# Substitutions in an Antibody Fv Against a Bacterial Glutamine Amidotransferase Type-2 Domain

The target is a glutamine amidotransferase type-2 domain-containing protein from Bacteria, and the binder is an antibody Fv made of a VH and a VL chain. Residues are numbered sequentially along each chain as shown.

Target sequence: MKEFCGIFGVCGDVEAARRAYLGLYALQHRGQESSGIAASDGSKITVHRGMGLVRSVFATEDPFDRLRGSIAIGHNR

Starting design: VH: QVQLVQSGAEVRKPGASVKVSCKASGDFGEDDSISWVRQAPGQGLEWMGSIIPVRDKTAYAQKFQGRVTITADESTSTAYMELSSLRSEDTAIYYCARSNIRDNAFDSWGKGTLVTVSS VL: DIQMTQSPSTLSASIGDRVTITCRASEGILRYVAWYQQKPGKAPKLLIYKASNLQSGAPSRFSGSGSGTDFTLTISSLQPDDFATYYCQQAIVSPFTFGGGTKLEIK

The two are predicted to dock like this:
Amino acid sequence: MKEFCGIFGVCGDVEAARRAYLGLYALQHRGQESSGIAASDGSKITVHRGMGLVRSVFATEDPFDRLRGSIAIGHNR
Amino acid sequence: QVQLVQSGAEVRKPGASVKVSCKASGDFGEDDSISWVRQAPGQGLEWMGSIIPVRDKTAYAQKFQGRVTITADESTSTAYMELSSLRSEDTAIYYCARSNIRDNAFDSWGKGTLVTVSS
Amino acid sequence: DIQMTQSPSTLSASIGDRVTITCRASEGILRYVAWYQQKPGKAPKLLIYKASNLQSGAPSRFSGSGSGTDFTLTISSLQPDDFATYYCQQAIVSPFTFGGGTKLEIK
């Protein structure tokens, strides 16, 4: 089985995780299995990920209070 | 309950610049943002840009990039918006509005500053 | 930029009516929407933030709902003080954008 992934990175934004979310939203497809975002404030890395579409993964719990900092990487699988 | 006090009405000729001030009643927190929103006569609300004073981070709407400069002075709790190369269609009420970057909802607004651009 | 399409542009209603105003985002913005009331000659006033949270001081007859791309503002029983223009705003990231507004008029 071949796997398709989308990756979106943001640097320098005060809320990088939210922009990564929008990038993942734009890249998502109906068949994707999971998505996640990792964010850094320069000293800590925090992660939010789950199964399903981007909207579903990020809608059930507002993670952007935890996903702080100016660097974020988003991933769809 | 932050109060925002804006400078008074301005009249300018086309091609000039205008600088509007917005003084907050308390110190800026790390996550406080001041935005500038304008409203032309009979029209809707148009976000122009913002500053997070403690972080010295700005953002601008693409329409105004290159013509607007937003600054702040933490020691006086005052934000400023300067719009250059004024045209008649820049005639509008200019509001400053405060938000926390966590929700980006404008929970306090100044009373507005009328800027009139006429020959 | 995320566009906010607000409808209707004008709404006529009577005191006591239930009024619903809608807003659609061009991208999924979760619950990051705010609603404002503006009366002629006055600054906008925040009513609702994060889709459904009533701002302190706003009357309880105002409520908000929705997530993703579709959002509503509801006035459960229209009062004379509610005749105004209403705006939605996407609040997820800058540039922050407003809907075109809904003018609520007395029928």
């Amino acid at each position: 089985m071949k796997e398709f992934c989308g990756i979106f990175g943001v640097c320098g934004d005060v809320e990088a995780a939210r922009r990564a979310y929008l990038g993942l939203y734009a890249l998502q497809h109906r068949g994707q299995e999971s998505s996640g975002i990792a964010a850094s404030d320069g000293s800590k890395i925090t992660v939010h990920r789950g199964m399903g579409l981007v909207r579903s993964v990020f809608a059930t719990e507002d993670p952007f209070d935890r996903l702080r900092g100016s660097i974020a990487i988003g991933h769809n699988r | 309950q932050v109060q925002l006090v804006q400078s008074g009405a301005e009249v300018r000729k086309p091609g000039a610049s205008v600088k509007v001030s917005c003084k907050a009643s308390g110190d800026f927190g790390e996550d406080d943002s001041i935005s500038w929103v304008r409203q032309a006569p009979g029209q809707g609300l148009e976000w122009m840009g913002s500053i997070i004073p403690v972080r010295d981070k700005t953002a601008y709407a693409q329409k105004f990039q290159g013509r607007v400069t937003i600054t702040a002075d933490e020691s006086t709790s005052t934000a400023y918006m300067e719009l250059s190369s004024l045209r008649s269609e820049d005639t509008a009420i200019y509001y400053c509005a405060r938000s926390n970057i966590r929700d980006n909802a404008f929970d306090s607004w100044g009373k507005g500053t009328l800027v009139t651009v006429s020959s | 930029d995320i566009q906010m399409t607000q409808s209707p542009s004008t709404l006529s209603a009577s005191i006591g009516d239930r009024v619903t105003i809608t807003c659609r985002a061009s991208e999924g913005i979760l619950r990051y929407v705010a609603w404002y009331q503006q009366k002629p000659g006055k600054a906008p006033k925040l009513l609702i933030y994060k889709a459904s949270n009533l701002q302190s001081g706003a009357p309880s007859r105002f409520s908000g709902s929705g997530s993703g791309t579709d959002f509503t503002l509801t006035i459960s029983s229209l009062q004379p003080d509610d005749f105004a223009t209403y705006y939605c705003q996407q609040a997820i990231v800058s540039p922050f954008t407003f809907g075109g507004g809904t003018k609520l008029e007395i029928k």

Both the structures and the binding outcomes below are computed from modelled complexes; none has been measured.

## 1. VL G28D

The starting design is the first working design, the one each variant is compared with. This variant carries one substitution in CDR-L1, G28D. G28 has no side chain to offer and reaches the target only through a backbone hydrogen bond to Y21. The substitution is predicted to strengthen binding, and it is carried forward. D28 now hydrogen-bonds to target Y21, lies against Y25 and R55, and forms a salt bridge with R55. The likely reason is charge: an acidic side chain suits a site beside an arginine.

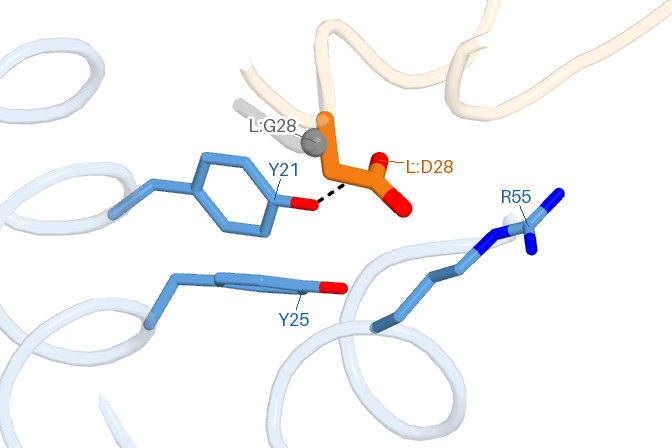
Close-up of VL G28D, with the old side chain in gray, the new one in orange and target residues Y21, Y25 and R55 in blue. Dashes in these pictures mark polar contacts in a single prediction; some don't hold up in repeat predictions, and the text doesn't count them.

## 2. VL Y32G and VL A91Y

Two VL substitutions are made together: Y32G in CDR-L1 and A91Y in CDR-L3. Y32 rests against target R18 and F64, while A91 gives a backbone hydrogen bond to R18. The pair is predicted to diminish binding severely, and the working design stays as it was. Neither new residue is placed with confidence, so the contacts explain little. Glycine does remove the whole aromatic side chain beside F64, which may contribute, but the two effects cannot be separated.

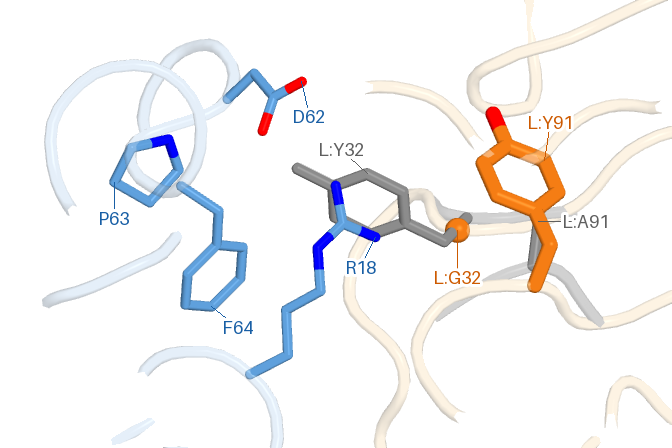
Close-up of VL Y32G and A91Y, with target residues R18, D62, P63 and F64.

## 3. VL I92Q

I92, in CDR-L3, makes a backbone hydrogen bond to target R18 and contacts R18, Y21 and L22. I92Q replaces this greasy side chain with a polar one. Predicted binding is essentially unchanged, so the substitution is not adopted. Q92 keeps the backbone bond and adds side-chain hydrogen bonds to R18, including one to its backbone, but gives up Y21 and L22. Polar contacts gained may roughly offset the nonpolar contacts lost.

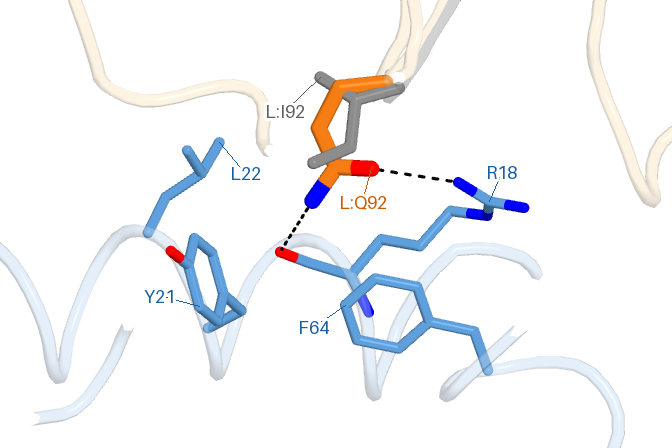
Close-up of VL I92Q, with target residues R18, Y21, L22 and F64.

## 4. VH R55P and VL V93D

This variant joins R55P in CDR-H2 to V93D in CDR-L3. VH R55 sits near target R68, which has the same charge. VL V93 lies against target E15, R18, R19 and L22. Together the substitutions are predicted to weaken binding by a wide margin, and neither is kept. The model gives no reliable placement for either new side chain. An acid at VL 93 would sit poorly beside L22 and E15, a plausible factor, but the share owed to R55P is unknown.

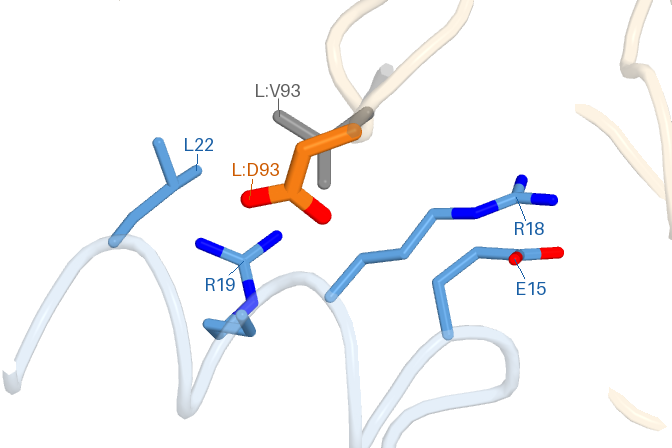
Close-up of VL V93D, with target residues E15, R18, R19 and L22.

## 5. VL Y32M

Position 32 of VL is varied again, this time alone, with Y32M. In the working design Y32 contacts target R18 and F64. The variant is predicted to bind about as well as the working design, which is retained. M32 has only a slight contact with R18, and backbone hydrogen bonds from A91 and I92 to R18 and from S94 to E15 disappear, while L30 gains contact with A59. The contacts do not explain why these losses cost so little, though methionine at least remains a sizeable nonpolar side chain.

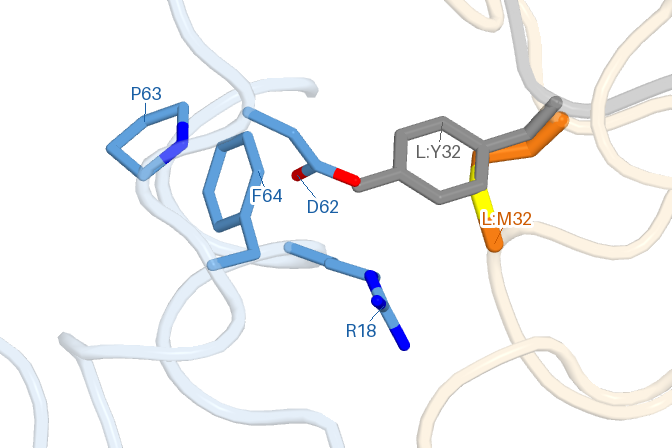
Close-up of VL Y32M, with target residues R18, D62, P63 and F64.

## 6. VH I52P and VL V93M

I52P falls in CDR-H2 and V93M in CDR-L3. VH I52 touches target V14; VL V93 touches E15, R18, R19 and L22. No real change in binding is predicted, and the working design stands. P52 has no lasting contact with the target, whereas M93 still reaches R18, R19 and L22. Keeping a nonpolar side chain at VL 93 may be what preserves the fit there, though a combined result could also hide opposing effects.

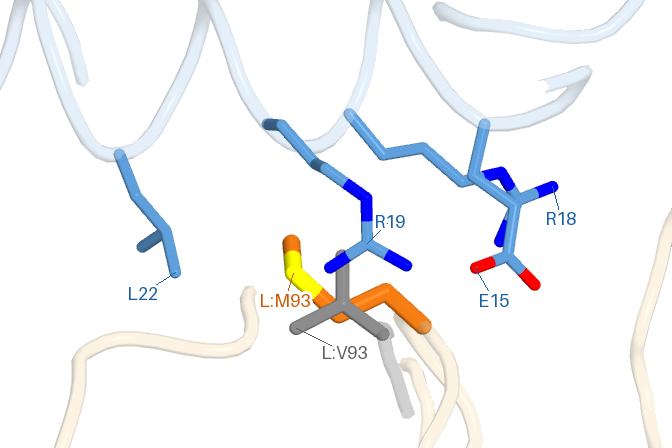
Close-up of VL V93M, with target residues E15, R18, R19 and L22.

## 7. VH K57S and VL F96Y

Here K57S in CDR-H2 is paired with F96Y in CDR-L3. VH K57 lies against target V14, and VL F96 only grazes E15. The pair is predicted to boost binding, and both substitutions are carried forward. S57 has little contact with V14, while Y96 hydrogen-bonds to E15 and rests against it. Tyrosine's added hydroxyl gives the acidic E15 a polar partner, a likely advantage, but the pairing leaves the credit undivided.

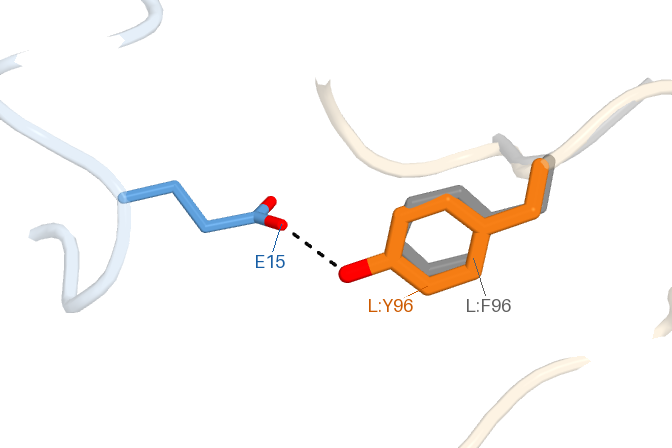
Close-up of VL F96Y, with target residue E15.

## 8. VL Y32F and VL Y96V

Y32F removes a hydroxyl in CDR-L1, and Y96V replaces the tyrosine just adopted in CDR-L3. Y32 contacts target R18 and F64; Y96 contacts E15 and hydrogen-bonds to it. A large loss of binding is predicted, leaving the working design in place. F32 keeps the contacts with R18 and F64, but V96 has no stable contact with the target. Loss of the polar contact with E15 is therefore the likelier cause, although neither substitution is tested alone here.

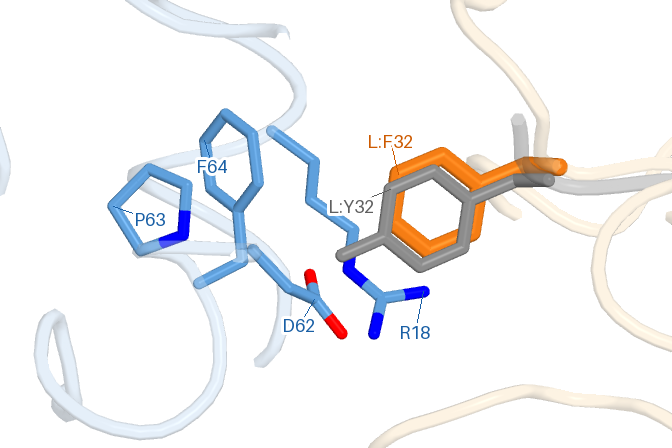
Close-up of VL Y32F, with target residues R18, D62, P63 and F64.

## 9. VH R55K and VL I92Q

I92Q returns, now with R55K in CDR-H2. VH R55 is near the like-charged target R68. VL I92 makes its backbone bond to R18 and touches R18, Y21, L22 and F64. The combination is predicted to strengthen binding, and both substitutions join the working design. K55 remains a positive charge near R68. Q92 again hydrogen-bonds to R18 through both its backbone and its side chain, which suits a polar, charged partner. The contacts do not show how much R55K contributes.

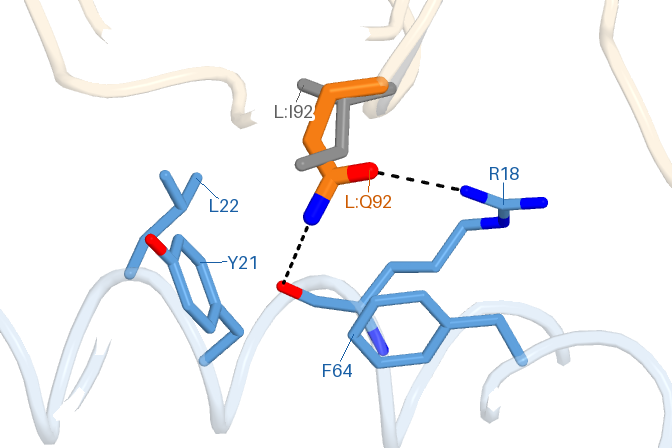
Close-up of VL I92Q, with target residues R18, Y21, L22 and F64.

## 10. VL D28G and VL Q92I

Both substitutions restore starting residues in VL. D28 holds target R55 in a salt bridge, hydrogen-bonds to Y21 and contacts Y25; Q92 hydrogen-bonds to R18. Reverting them together is predicted to weaken binding greatly, so the working design keeps D28 and Q92. G28 has only faint contact with Y21, L22 and Y25, while I92 retains the backbone bond to R18 and regains Y21 and L22. Losing the charge opposite R55 is a probable cause, but the pair does not isolate it.

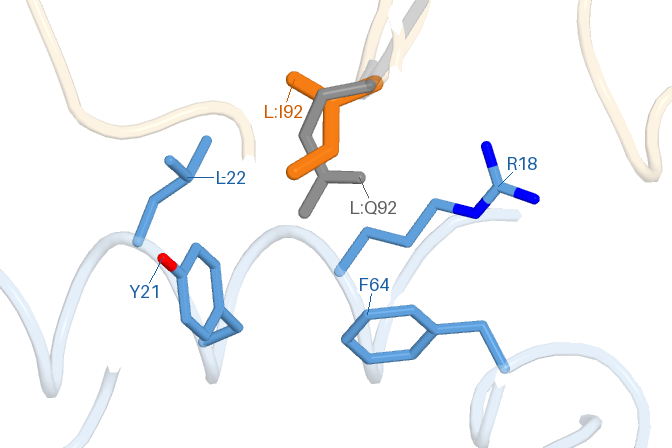
Close-up of VL Q92I, with target residues R18, Y21, L22 and F64.

## 11. VL D28L and VL L30E

Two CDR-L1 positions change character: D28L loses an acid and L30E gains one. D28 pairs with target R55 and hydrogen-bonds to Y21, while L30 lies against Y21, R55, F58, A59 and F64. Binding is predicted to fall steeply, and the working design is unchanged. L28 still touches Y25 and R55 but cannot form a salt bridge, and E30 retains only Y21. A charged side chain is likely a poor match for the nonpolar F58, A59 and F64, though the two effects are merged.

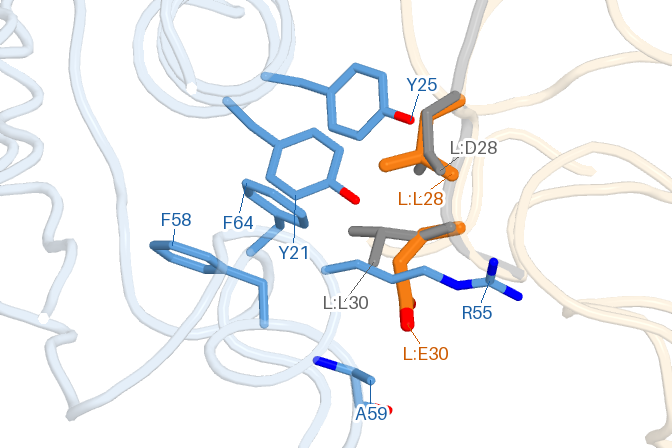
Close-up of VL L30E and D28L, with target residues Y21, Y25, R55, F58, A59 and F64.

## 12. VL L30S

L30S tests that same CDR-L1 leucine by itself. L30 reaches target Y21, R55, F58, A59 and F64. This single substitution is predicted to diminish binding severely, and L30 stays. S30 touches only Y21, and Q92 also loses its hydrogen bond to the backbone of R18. Serine is probably too small and too polar to fill the nonpolar patch.

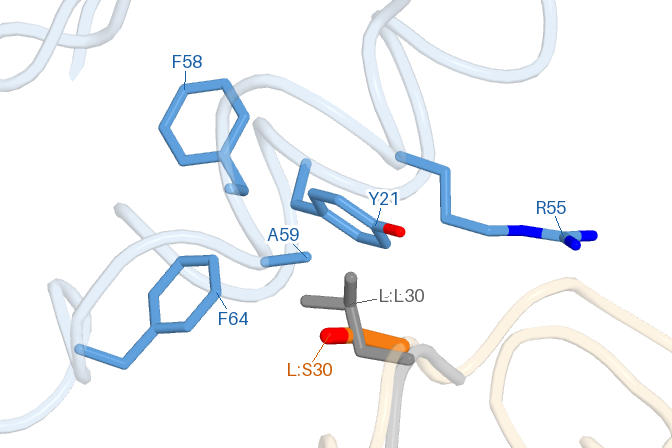
Close-up of VL L30S, with target residues Y21, R55, F58, A59 and F64.

## 13. VL S94N

In CDR-L3, S94N exchanges one small polar residue for a slightly larger one. S94 hydrogen-bonds to target E15 and R19 through both backbone and side chain. Predicted binding holds level, and S94 is retained. N94 makes the same set of hydrogen bonds, which plausibly accounts for the result.

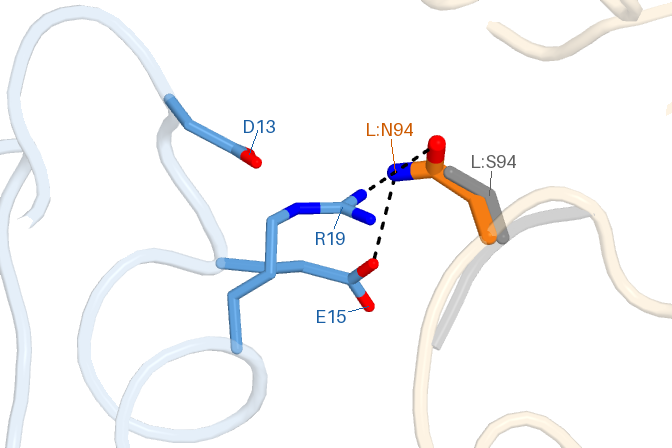
Close-up of VL S94N, with target residues D13, E15 and R19.

## 14. VH D31W and VL L30S

L30S appears again, joined by D31W in CDR-H1. VH D31 forms a salt bridge with target R68, and VL L30 covers Y21, R55, F58, A59 and F64. The variant is predicted to weaken binding by a large margin and is set aside. W31 lies against R68 without an opposite charge to offer it, and S30 again keeps only Y21. L30S alone gives a similarly large predicted loss, so the added cost of D31W, if any, remains unclear.

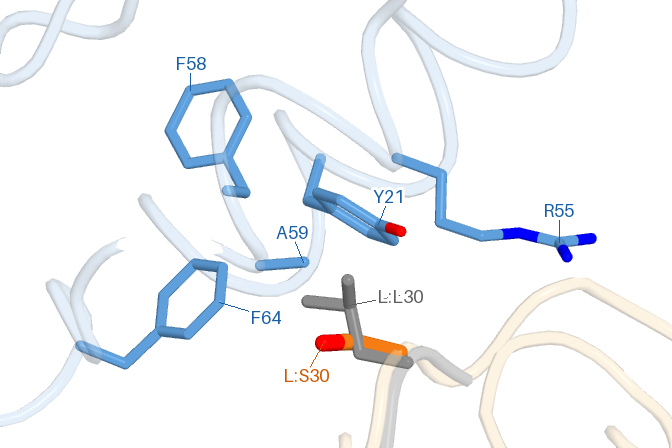
Close-up of VL L30S, with target residues Y21, R55, F58, A59 and F64.

## 15. VL Y32R

Y32R places a positive charge in CDR-L1, where Y32 now lies against target F64. On its own it is predicted to diminish binding greatly, and Y32 remains. R32 forms salt bridges with target D62 and D65 but also comes close to the like-charged R18. Repulsion from R18 may outweigh those new pairings.

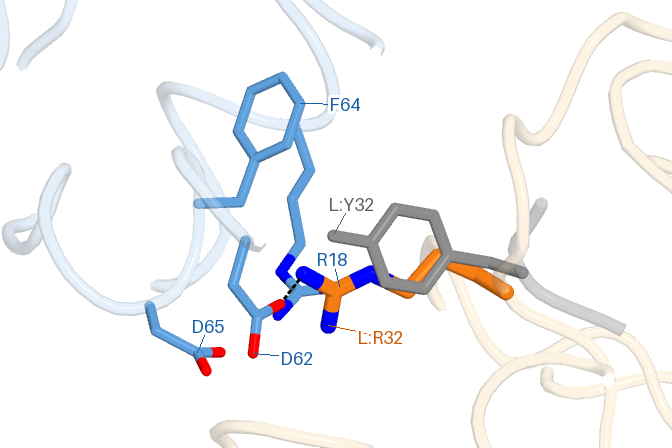
Close-up of VL Y32R, with target residues R18, D62, F64 and D65.

## 16. VH A105D and VL D28G

A105D adds an acid in CDR-H3, and D28G removes one from CDR-L1. VH A105 has no lasting contact with the target, while VL D28 bonds to Y21 and R55 and touches Y25. A severe drop in binding is predicted, and neither substitution is kept. D105 gains no stable contact, and G28 has only traces of contact with Y21, L22 and Y25. The lost salt bridge to R55 is the likelier explanation, though A105D could also contribute.

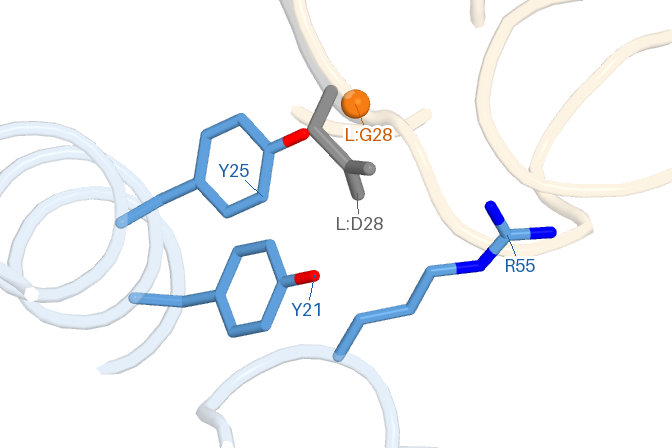
Close-up of VL D28G, with target residues Y21, Y25 and R55.

## 17. VL V93L

V93L slightly enlarges a nonpolar side chain in CDR-L3. V93 lies against target R18, R19 and L22. The substitution is predicted to weaken binding, and V93 is retained. L93 contacts E15, R18 and R19 but no longer L22, and S94 loses its hydrogen bonds to R19. Those lost bonds may explain the decline; added size alone does not, since the variant with methionine here held level.

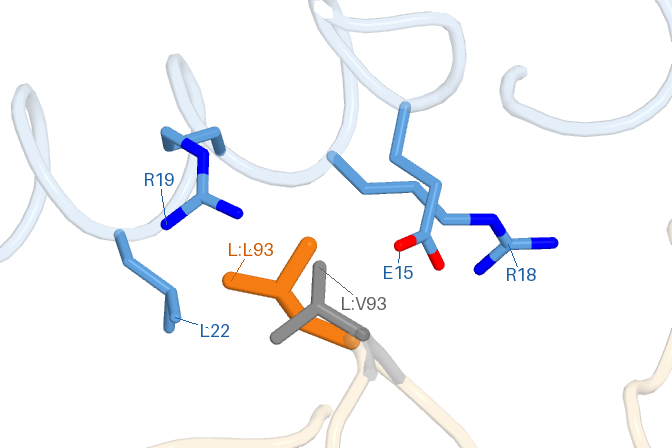
Close-up of VL V93L, with target residues E15, R18, R19 and L22.

## The final design

The best design overall is the working design from section 9. It carries VH R55K and K57S with VL G28D, I92Q and F96Y, and is predicted to bind far more strongly than the starting design. Its modelled interface is held with moderate confidence.

Final design: VH: QVQLVQSGAEVRKPGASVKVSCKASGDFGEDDSISWVRQAPGQGLEWMGSIIPVKDSTAYAQKFQGRVTITADESTSTAYMELSSLRSEDTAIYYCARSNIRDNAFDSWGKGTLVTVSS VL: DIQMTQSPSTLSASIGDRVTITCRASEDILRYVAWYQQKPGKAPKLLIYKASNLQSGAPSRFSGSGSGTDFTLTISSLQPDDFATYYCQQAQVSPYTFGGGTKLEIK

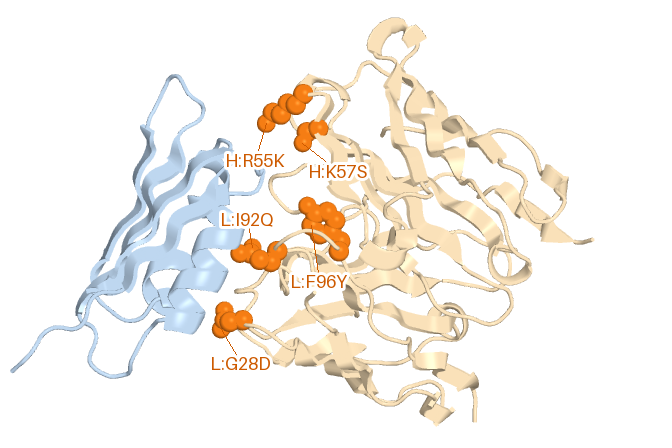
The whole final complex, with the target in pale blue, the binder in pale orange and the side chains that differ from the start as orange spheres.

## What this target wants from a binder

The predictions favor a VL-centered interface with matched charges around a nonpolar core. At VL 28, an acid facing target R55 is the best-supported choice: G28D helps alone, and both variants that revert it, like the one with leucine, fall far behind, although each carries a second substitution.

VL 30 needs a sizeable nonpolar side chain against F58, A59 and F64; serine alone is costly, and glutamate fares badly alongside D28L. VL 32 sits beside both F64 and R18. Methionine is tolerated there, so an aromatic ring is not strictly required, but arginine is disfavored.

In CDR-L3, VL 93 favors valine. Leucine is worse, methionine is neutral alongside I52P, and aspartate belongs to a much weaker pair. VL 94 accepts serine or asparagine, both able to hydrogen-bond to E15 and R19. At VL 96, tyrosine offers E15 a hydrogen bond, and its value is suggested by two paired variants rather than isolated. Glutamine at VL 92 suits R18, but it is neutral alone and improves the prediction only alongside R55K.

On VH, D31 and R102 form salt bridges with target R68 and D65, respectively. Retaining them is sensible, though R102 is never varied and D31 only in a pair. The VH 55 and 57 substitutions also lack isolated tests. Overall, the predictions advise against removing the acid near R55, placing polar or charged groups at VL 30, or adding positive charge near R18.